Researcher: The target is 4-hydroxybenzoyl-CoA thioesterase from Actinomycetes, possibly one domain of it: MLAGMEYTSADFPLHWPVQTRWTDNDMFGHLNNAIYYQLFDTAINAWIDTRVGVDPMTAPWLGVVAESSCRYLAELKFPSDLVVGLAVTRLGTSSVTYRTGLWADGGPVAAVGTWVHVYVDRENRKSMPIPGAIRELLATITLE

The starting nanobody is: EVQLVESGGGLVQAGGSLRLSCVASGIAISKHRMAWYRQPPGNERDWVATINKDLTIYADSVKGRFTVSRDNAKNTLYLQMNSLEPEDTATYYCWDFKTRIWGQGTLVTVSS

Predicted complex (target, then binder):
Amino acid sequence: MLAGMEYTSADFPLHWPVQTRWTDNDMFGHLNNAIYYQLFDTAINAWIDTRVGVDPMTAPWLGVVAESSCRYLAELKFPSDLVVGLAVTRLGTSSVTYRTGLWADGGPVAAVGTWVHVYVDRENRKSMPIPGAIRELLATITLE
Amino acid sequence: EVQLVESGGGLVQAGGSLRLSCVASGIAISKHRMAWYRQPPGNERDWVATINKDLTIYADSVKGRFTVSRDNAKNTLYLQMNSLEPEDTATYYCWDFKTRIWGQGTLVTVSS
Repeated sequence: MLAGMEYTSADFPLHWPVQTRWTDNDMFGHLNNAIYYQLFDTAINAWIDTRVGVDPMTAPWLGVVAESSCRYLAELKFPSDLVVGLAVTRLGTSSVTYRTGLWADGGPVAAVGTWVHVYVDRENRKSMPIPGAIRELLATITLE
Repeated sequence: EVQLVESGGGLVQAGGSLRLSCVASGIAISKHRMAWYRQPPGNERDWVATINKDLTIYADSVKGRFTVSRDNAKNTLYLQMNSLEPEDTATYYCWDFKTRIWGQGTLVTVSS
């Protein structure tokens, strides 16, 4: 049992429930590696959108993914009630680095990842400061 | 030595209110990020709320009913629980992210 030895669910200041679907399993009966990234992406963006009320289709800025990674510690599968854990490990002027976690409800942390957003102006695509309302939200889960 | 001690649990009727306390020693809560968790009978610990300085976030299941606050002079973290439901029955714990220390827990029982 290797899952959660380094991190537990308590290490993540935000827990975001997510659901799996029939098609999320690969042909070996476990959650497809790519689905982990979909779940992280969904949790981060849904959290920001529902808390700040931002429409990413019309906002004058974009939070673009500059980097993402996932370390798989234990297998997950459909059907499962899953939880995404979020923490911010670095909050810069224009960029934010999350630590992500994924576990089945009641189980140990089964995956840990890194997710980097860089905020850019929608029109010229140059980096810009994280918008104030988003920065305030990110601060609530910043560990440093 | 760092220690967190929860208190204020008890039996309460549905719709009622309780305020839980978490008294800290060995740390200054004003400088720490902290959380409340709860463990329903026979289940794992569920996240309830996180406080970072004056900013708070809540699990959707408690938002609007529970409020986290602190008294820096008493080095105490509070959880005000209103409109309690039987589903809120659990042992409640405070957690410190930096030291990774739990309190011993305080039992809340909500009867219908």

Modeller: All the structures here, and all verdicts on whether binding rises, falls or holds, are computed rather than measured.

Researcher: Numbering each chain sequentially, what does T50K/L55M/Y58M do to the nanobody?

Modeller: All three sit in CDR2. Thr50 lies against the target's Pro13 and hydrogen-bonds to its backbone, Leu55 rests on target Ala139 and Thr140, and Tyr58 grazes target Arg51. The result is a large predicted loss, with no reliable bound structure. A long, charged lysine may fit poorly beside Pro13, but any of the three could be responsible.

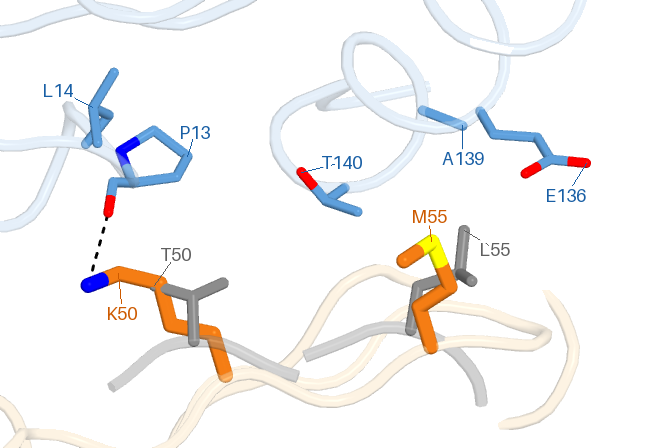
T50K and L55M near target Pro13, Ala139 and Thr140, with old side chains gray, new ones orange and target residues blue. These views use one predicted model apiece and draw its polar contacts as dashes; only those that persist from model to model count as bonds in the text.

Researcher: What about F97L alone?

Modeller: Phe97, in the binder's CDR3, lies across the target loop at Asp11, Phe12 and Pro13. By the model, the leucine version is far less likely to bind, and its placement is uncertain. Leucine is still hydrophobic, so the site probably needs more than that, perhaps the broad, flat face of a ring.

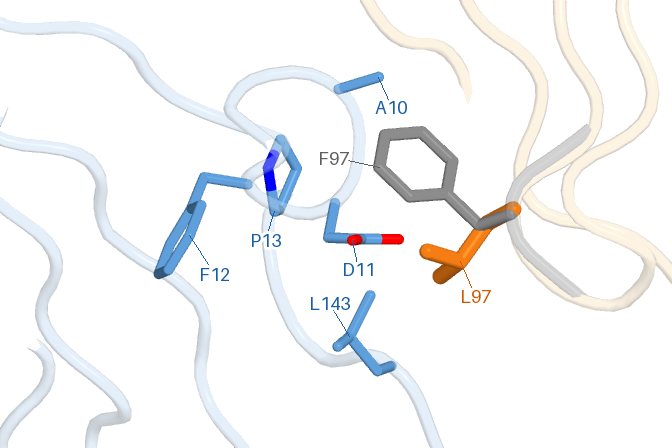
F97L beside target Asp11, Phe12 and Pro13.

Researcher: The next round is N52Q/F97M/R100N. What is at stake?

Modeller: Besides Phe97, it replaces Asn52 in CDR2, which hydrogen-bonds to the backbone of target Ala139 and touches Thr140, and Arg100 in CDR3, which forms a salt bridge with target Asp11. The predicted loss is large, and no trustworthy complex emerges. A ring and a charge go while an amide shifts outward, and their effects cannot be separated.

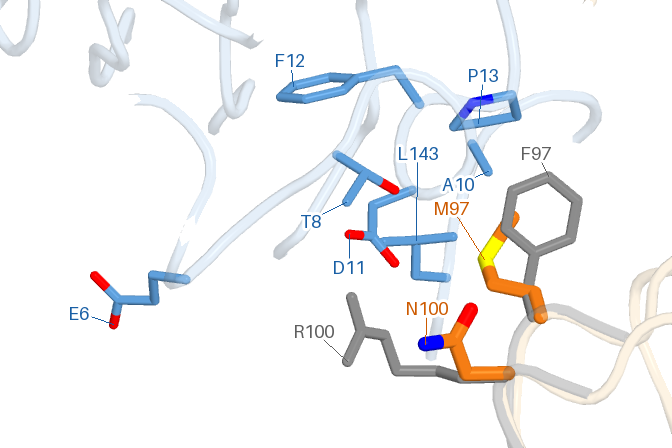
F97M and R100N near target Asp11, Phe12 and Pro13.

Researcher: And T50G/L55T/F97Y?

Modeller: The original residues reach both the target's Asp11 to Pro13 loop and its helix at Ala139 and Thr140. This variant is much less likely to bind, by the model, which cannot place it with confidence. Tyrosine keeps the ring, but glycine and threonine offer less packing surface than the residues they replace, so tyrosine is not judged on its own.

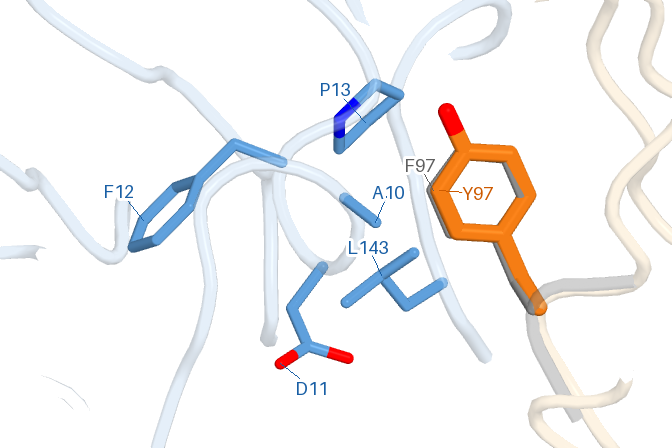
F97Y with target Asp11, Phe12, Pro13 and Leu143.

Researcher: How does L55F/Y58A/W95M fare?

Modeller: Leu55 covers the target helix and Tyr58 only brushes target Arg51, while Trp95 in CDR3 sits against target Ala10 and hydrogen-bonds to its backbone. Together they give a large predicted loss and no dependable structure. Methionine lacks tryptophan's ring NH donor, which may contribute, though the CDR2 substitutions could matter as much.

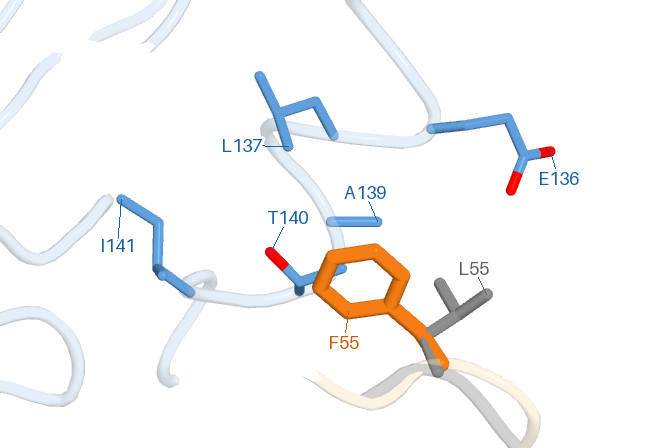
L55F near target Glu136, Ala139 and Thr140.

Researcher: What happens with F97R?

Modeller: The binder's Phe97 ring, on target Phe12 and Pro13, also touches the acidic Asp11. Arginine there is far less likely to bind, by the model, and no clear binding arrangement appears. Any attraction to Asp11 seems not to make up for the ring. As with leucine, I infer that flat, nonpolar packing is what counts.

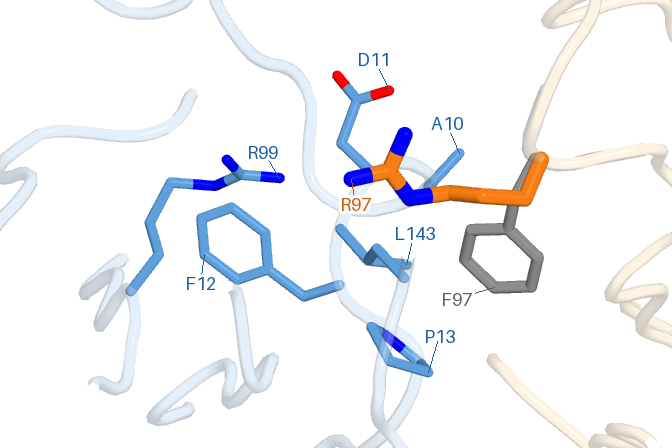
F97R among target Ala10, Asp11, Phe12 and Pro13.

Researcher: And I57V?

Modeller: Ile57, in CDR2, packs against target Leu14 and Thr140. Removing one methyl group brings a large predicted gain, and this becomes the running best. Val57 makes only light contact with the target's Pro13, Leu14, Trp47, Thr140 and Ile141. Those contacts do not explain so big a change, though the smaller side chain may let neighbouring residues settle more comfortably.

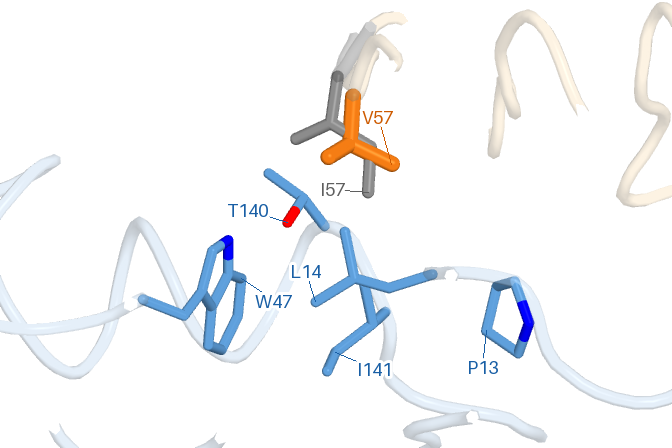
I57V with target Pro13, Leu14, Trp47, Thr140 and Ile141.

Researcher: With Val57 carried forward, what does L55S do?

Modeller: It replaces the binder leucine lying on target Ala139 and Thr140. The predicted loss is large, and the complex becomes uncertain. This substitution isolates position 55, and suggests that a small, polar serine cannot replace leucine's hydrophobic cover over the methyl groups of that helix.

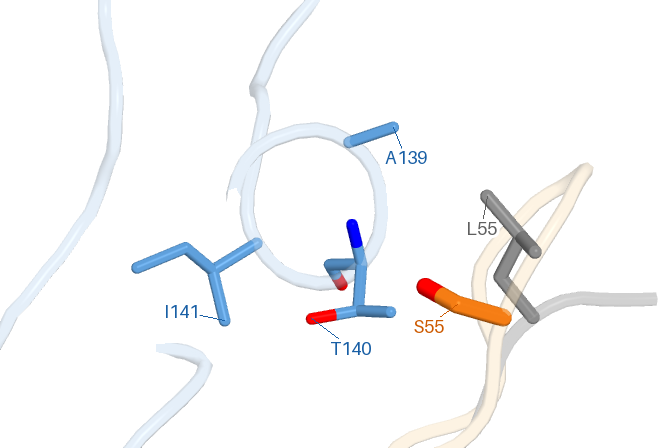
L55S beside target Ala139, Thr140 and Ile141.

Researcher: What about R33G?

Modeller: Arg33, in CDR1, hydrogen-bonds to the backbone of target Thr142 and leans on Leu143, near the end of the target chain. By the model, glycine makes the design much less likely to bind, with no credible placement. It removes the whole side chain and allows more backbone motion, either of which could be the cause.

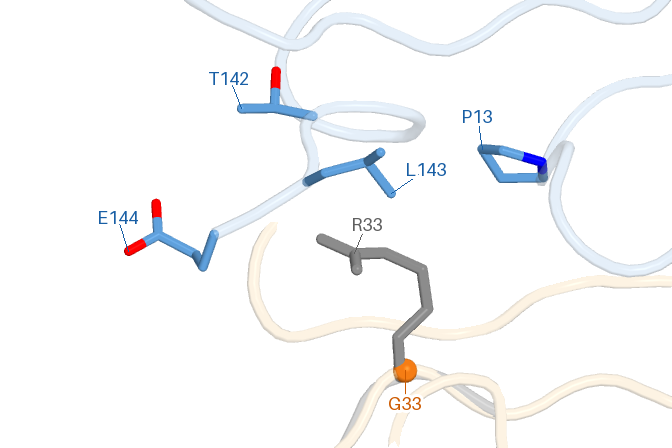
R33G near target Thr142, Leu143 and Glu144.

Researcher: And R33G/T50S/V57Y together?

Modeller: Along with Arg33, this replaces Thr50 on target Pro13 and Val57, with its light touches around target Leu14 and Thr140. It is a large predicted loss, without a reliable structure. R33G does that alone, so we learn little about serine or tyrosine.

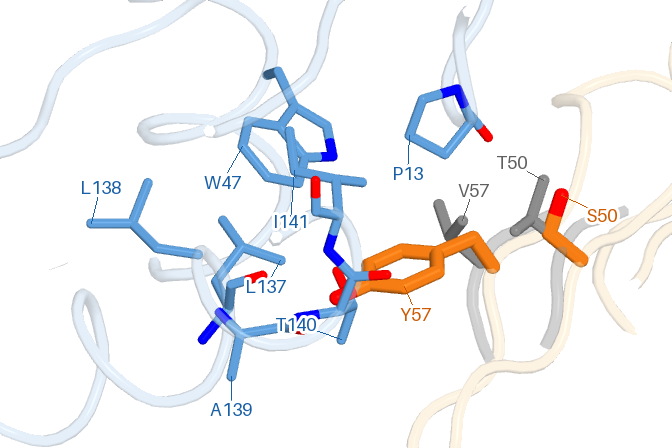
V57Y and T50S near target Pro13, Trp47, Thr140 and Ile141.

Researcher: The next round is A28I/I29L/R33P. What do those residues touch?

Modeller: All are in CDR1. Ala28 and Ile29 have no consistent contact with the target, while Arg33 meets target Thr142 and Leu143. By the model, this design is more likely to bind, and it becomes the running best. Pro33 gives up the hydrogen bond but still packs against Leu143, and Ile28 and Leu29 also lack steady contacts. Elsewhere, the binder's framework Tyr37 gains hydrogen bonds to the backbone of target Ser9 and Ala10, and its Asn52 now packs against target Thr140.

Researcher: How does that compare with glycine at 33?

Modeller: Both lose arginine's hydrogen bond, so that bond appears dispensable. Proline keeps a nonpolar surface for the target's Leu143 and restricts the backbone, whereas glycine does neither. That is plausible, but the credit belongs to the three substitutions jointly.

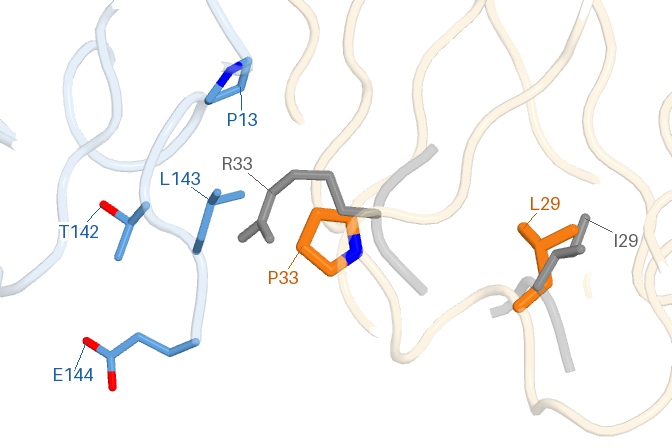
R33P and I29L, shown with target Pro13, Thr142 and Leu143.

Researcher: Carrying those three forward, what does T50V/N52V/L55F do?

Modeller: Thr50 hydrogen-bonds to the backbone of target Pro13, Asn52 to that of target Ala139 and Thr142, and Leu55 packs on the target helix. The outcome is a large predicted loss, with no convincing complex. Valine side chains cannot form hydrogen bonds, which may leave target backbone groups without partners, though the bulkier Phe55 could also interfere.

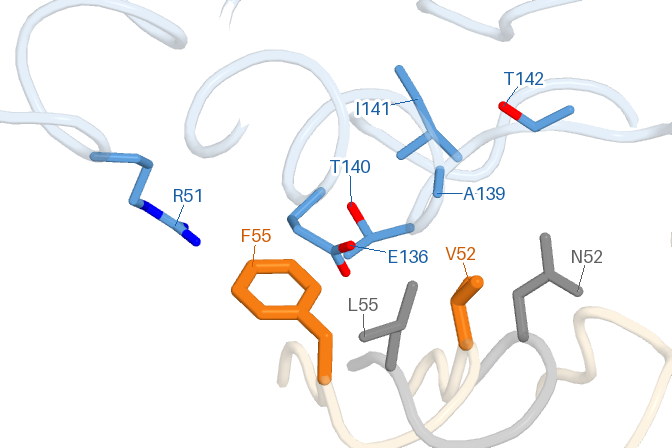
N52V and L55F near target Ala139, Thr140 and Thr142.

Researcher: And R100T by itself?

Modeller: The binder's Arg100 pairs with target Asp11. With threonine, the design is far less likely to bind, by the model, and its position is unresolved. Threonine is short and neutral, so losing the salt bridge is the likely reason.

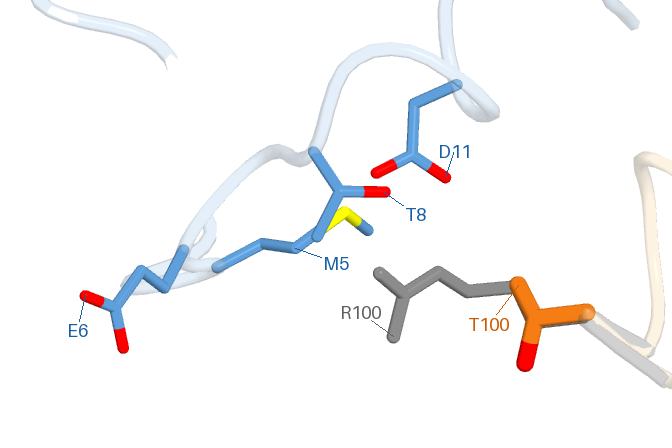
R100T near target Glu6, Thr8 and Asp11.

Researcher: What about T56Q/Y58F/F97Y?

Modeller: Thr56 and Tyr58, in CDR2, only skim target Thr140 and Arg51 respectively. Phe97 lies against target Asp11, Phe12 and Pro13, and by now Leu143 too. The predicted loss is large, and no arrangement is well supported. Since the other contacts are marginal, I suspect tyrosine's hydroxyl fits poorly, but the CDR2 substitutions might instead disturb their own loop.

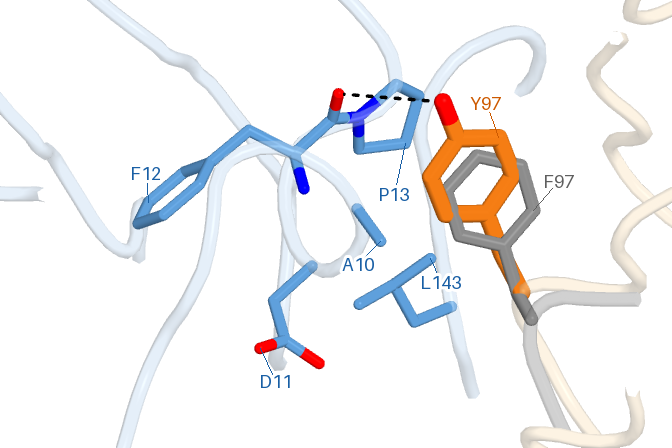
F97Y against target Asp11, Phe12, Pro13 and Leu143.

Researcher: How does L55I/V57R/R100K turn out?

Modeller: Leu55 contacts target Ala139 and Thr140, Val57 now packs against Thr140 as well, and Arg100 holds target Asp11. By the model, the variant is much less likely to bind, and it lacks a dependable placement. Two substitutions are conservative, but Arg57 puts a long, charged chain at a largely nonpolar spot. That is a possible cause, and lysine at 100 remains untested alone.

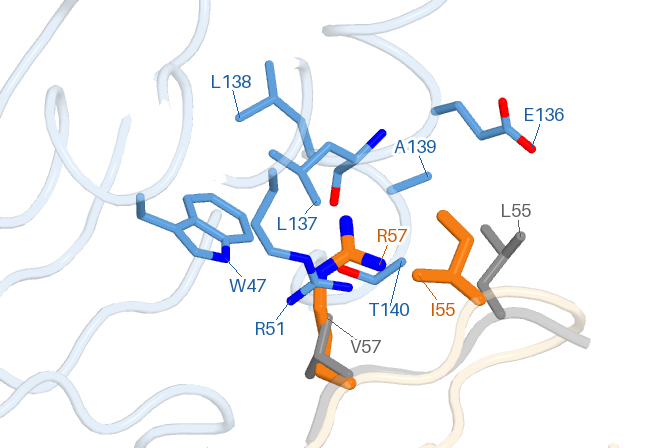
V57R and L55I near target Trp47, Arg51, Ala139 and Thr140.

Researcher: And N52D/L55V/V57Y?

Modeller: All three original residues touch target Thr140, and Asn52 also bonds to the backbone on either side, at Ala139 and Thr142. This is a large predicted loss, with the complex left uncertain. Aspartate cannot donate hydrogen bonds to backbone carbonyls, valine has less reach than leucine, and tyrosine may crowd position 57. Any of these could contribute.

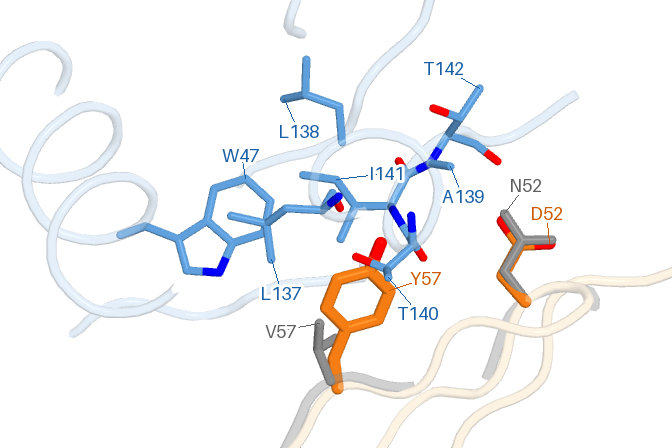
V57Y and N52D near target Ala139, Thr140, Ile141 and Thr142.

Researcher: What does V57S do?

Modeller: It replaces the binder valine resting on target Thr140. By the model, the design is far less likely to bind. A bound structure is still predicted, but Ser57 has no steady target contact. The binder's Tyr37 also loses its hydrogen bond and packing with target His15, and its Asp46 no longer sits near the like-charged target Asp105. The interface seems to shift, suggesting that position 57 needs some hydrophobic bulk, a little less than isoleucine supplies.

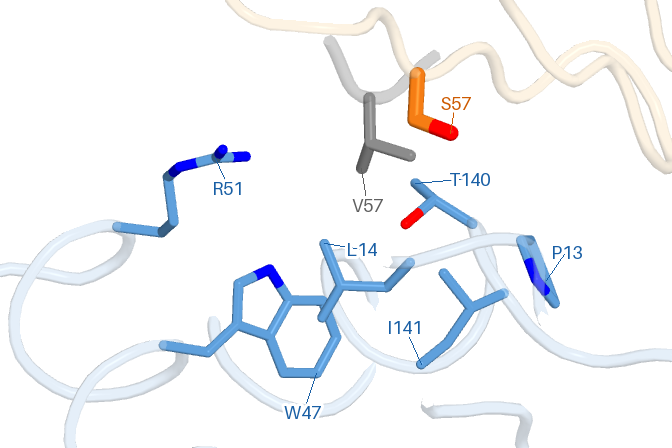
V57S with target Pro13, Leu14, Trp47, Thr140 and Ile141.

Researcher: Which design is best overall?

Modeller: The one carrying A28I/I29L/R33P/I57V. It shows a large predicted gain over the start, and its interface is modelled with confidence.

Its sequence is: EVQLVESGGGLVQAGGSLRLSCVASGIILSKHPMAWYRQPPGNERDWVATINKDLTVYADSVKGRFTVSRDNAKNTLYLQMNSLEPEDTATYYCWDFKTRIWGQGTLVTVSS

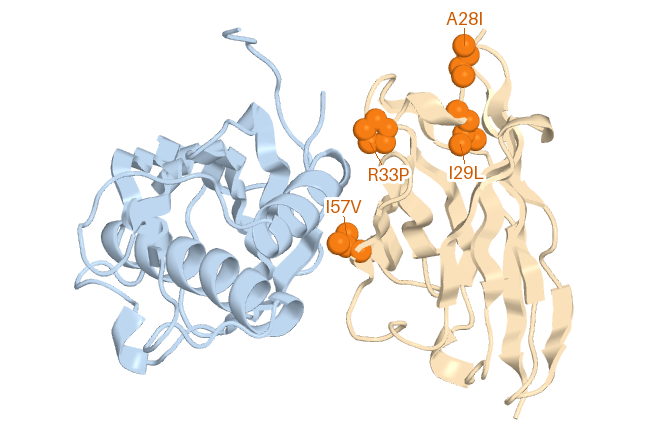
The whole final complex, with the target pale blue, the binder pale orange and side chains that differ from the start as orange spheres.

Researcher: So what does this target want from a binder?

Modeller: The predictions favor a grip on two stretches. On the target's Ser9 to His15, they favor the binder's Phe97 ring across Asp11, Phe12 and Pro13, and a long, positive Arg100 for Asp11. The binder's Tyr37, Trp47, Thr50 and Trp95 add packing and hydrogen bonds to the target backbone, and Trp102 rests on Ala10, though none of these is tested singly.

On the target's Ala139 to Leu143, they favor hydrophobic leucine at binder position 55, compact valine at 57, and proline at 33 against Leu143, accompanied by Ile28 and Leu29. The binder's Asn52 supplies hydrogen bonds to the backbone there.

The clearest things to avoid in the binder, each a large predicted loss alone, are leucine or arginine at 97, threonine at 100, serine at 55 or 57, and glycine at 33. Bulky residues at 57 and replacements for Thr50, Asn52 or Trp95 are disfavored only in combinations, so that warning is less certain.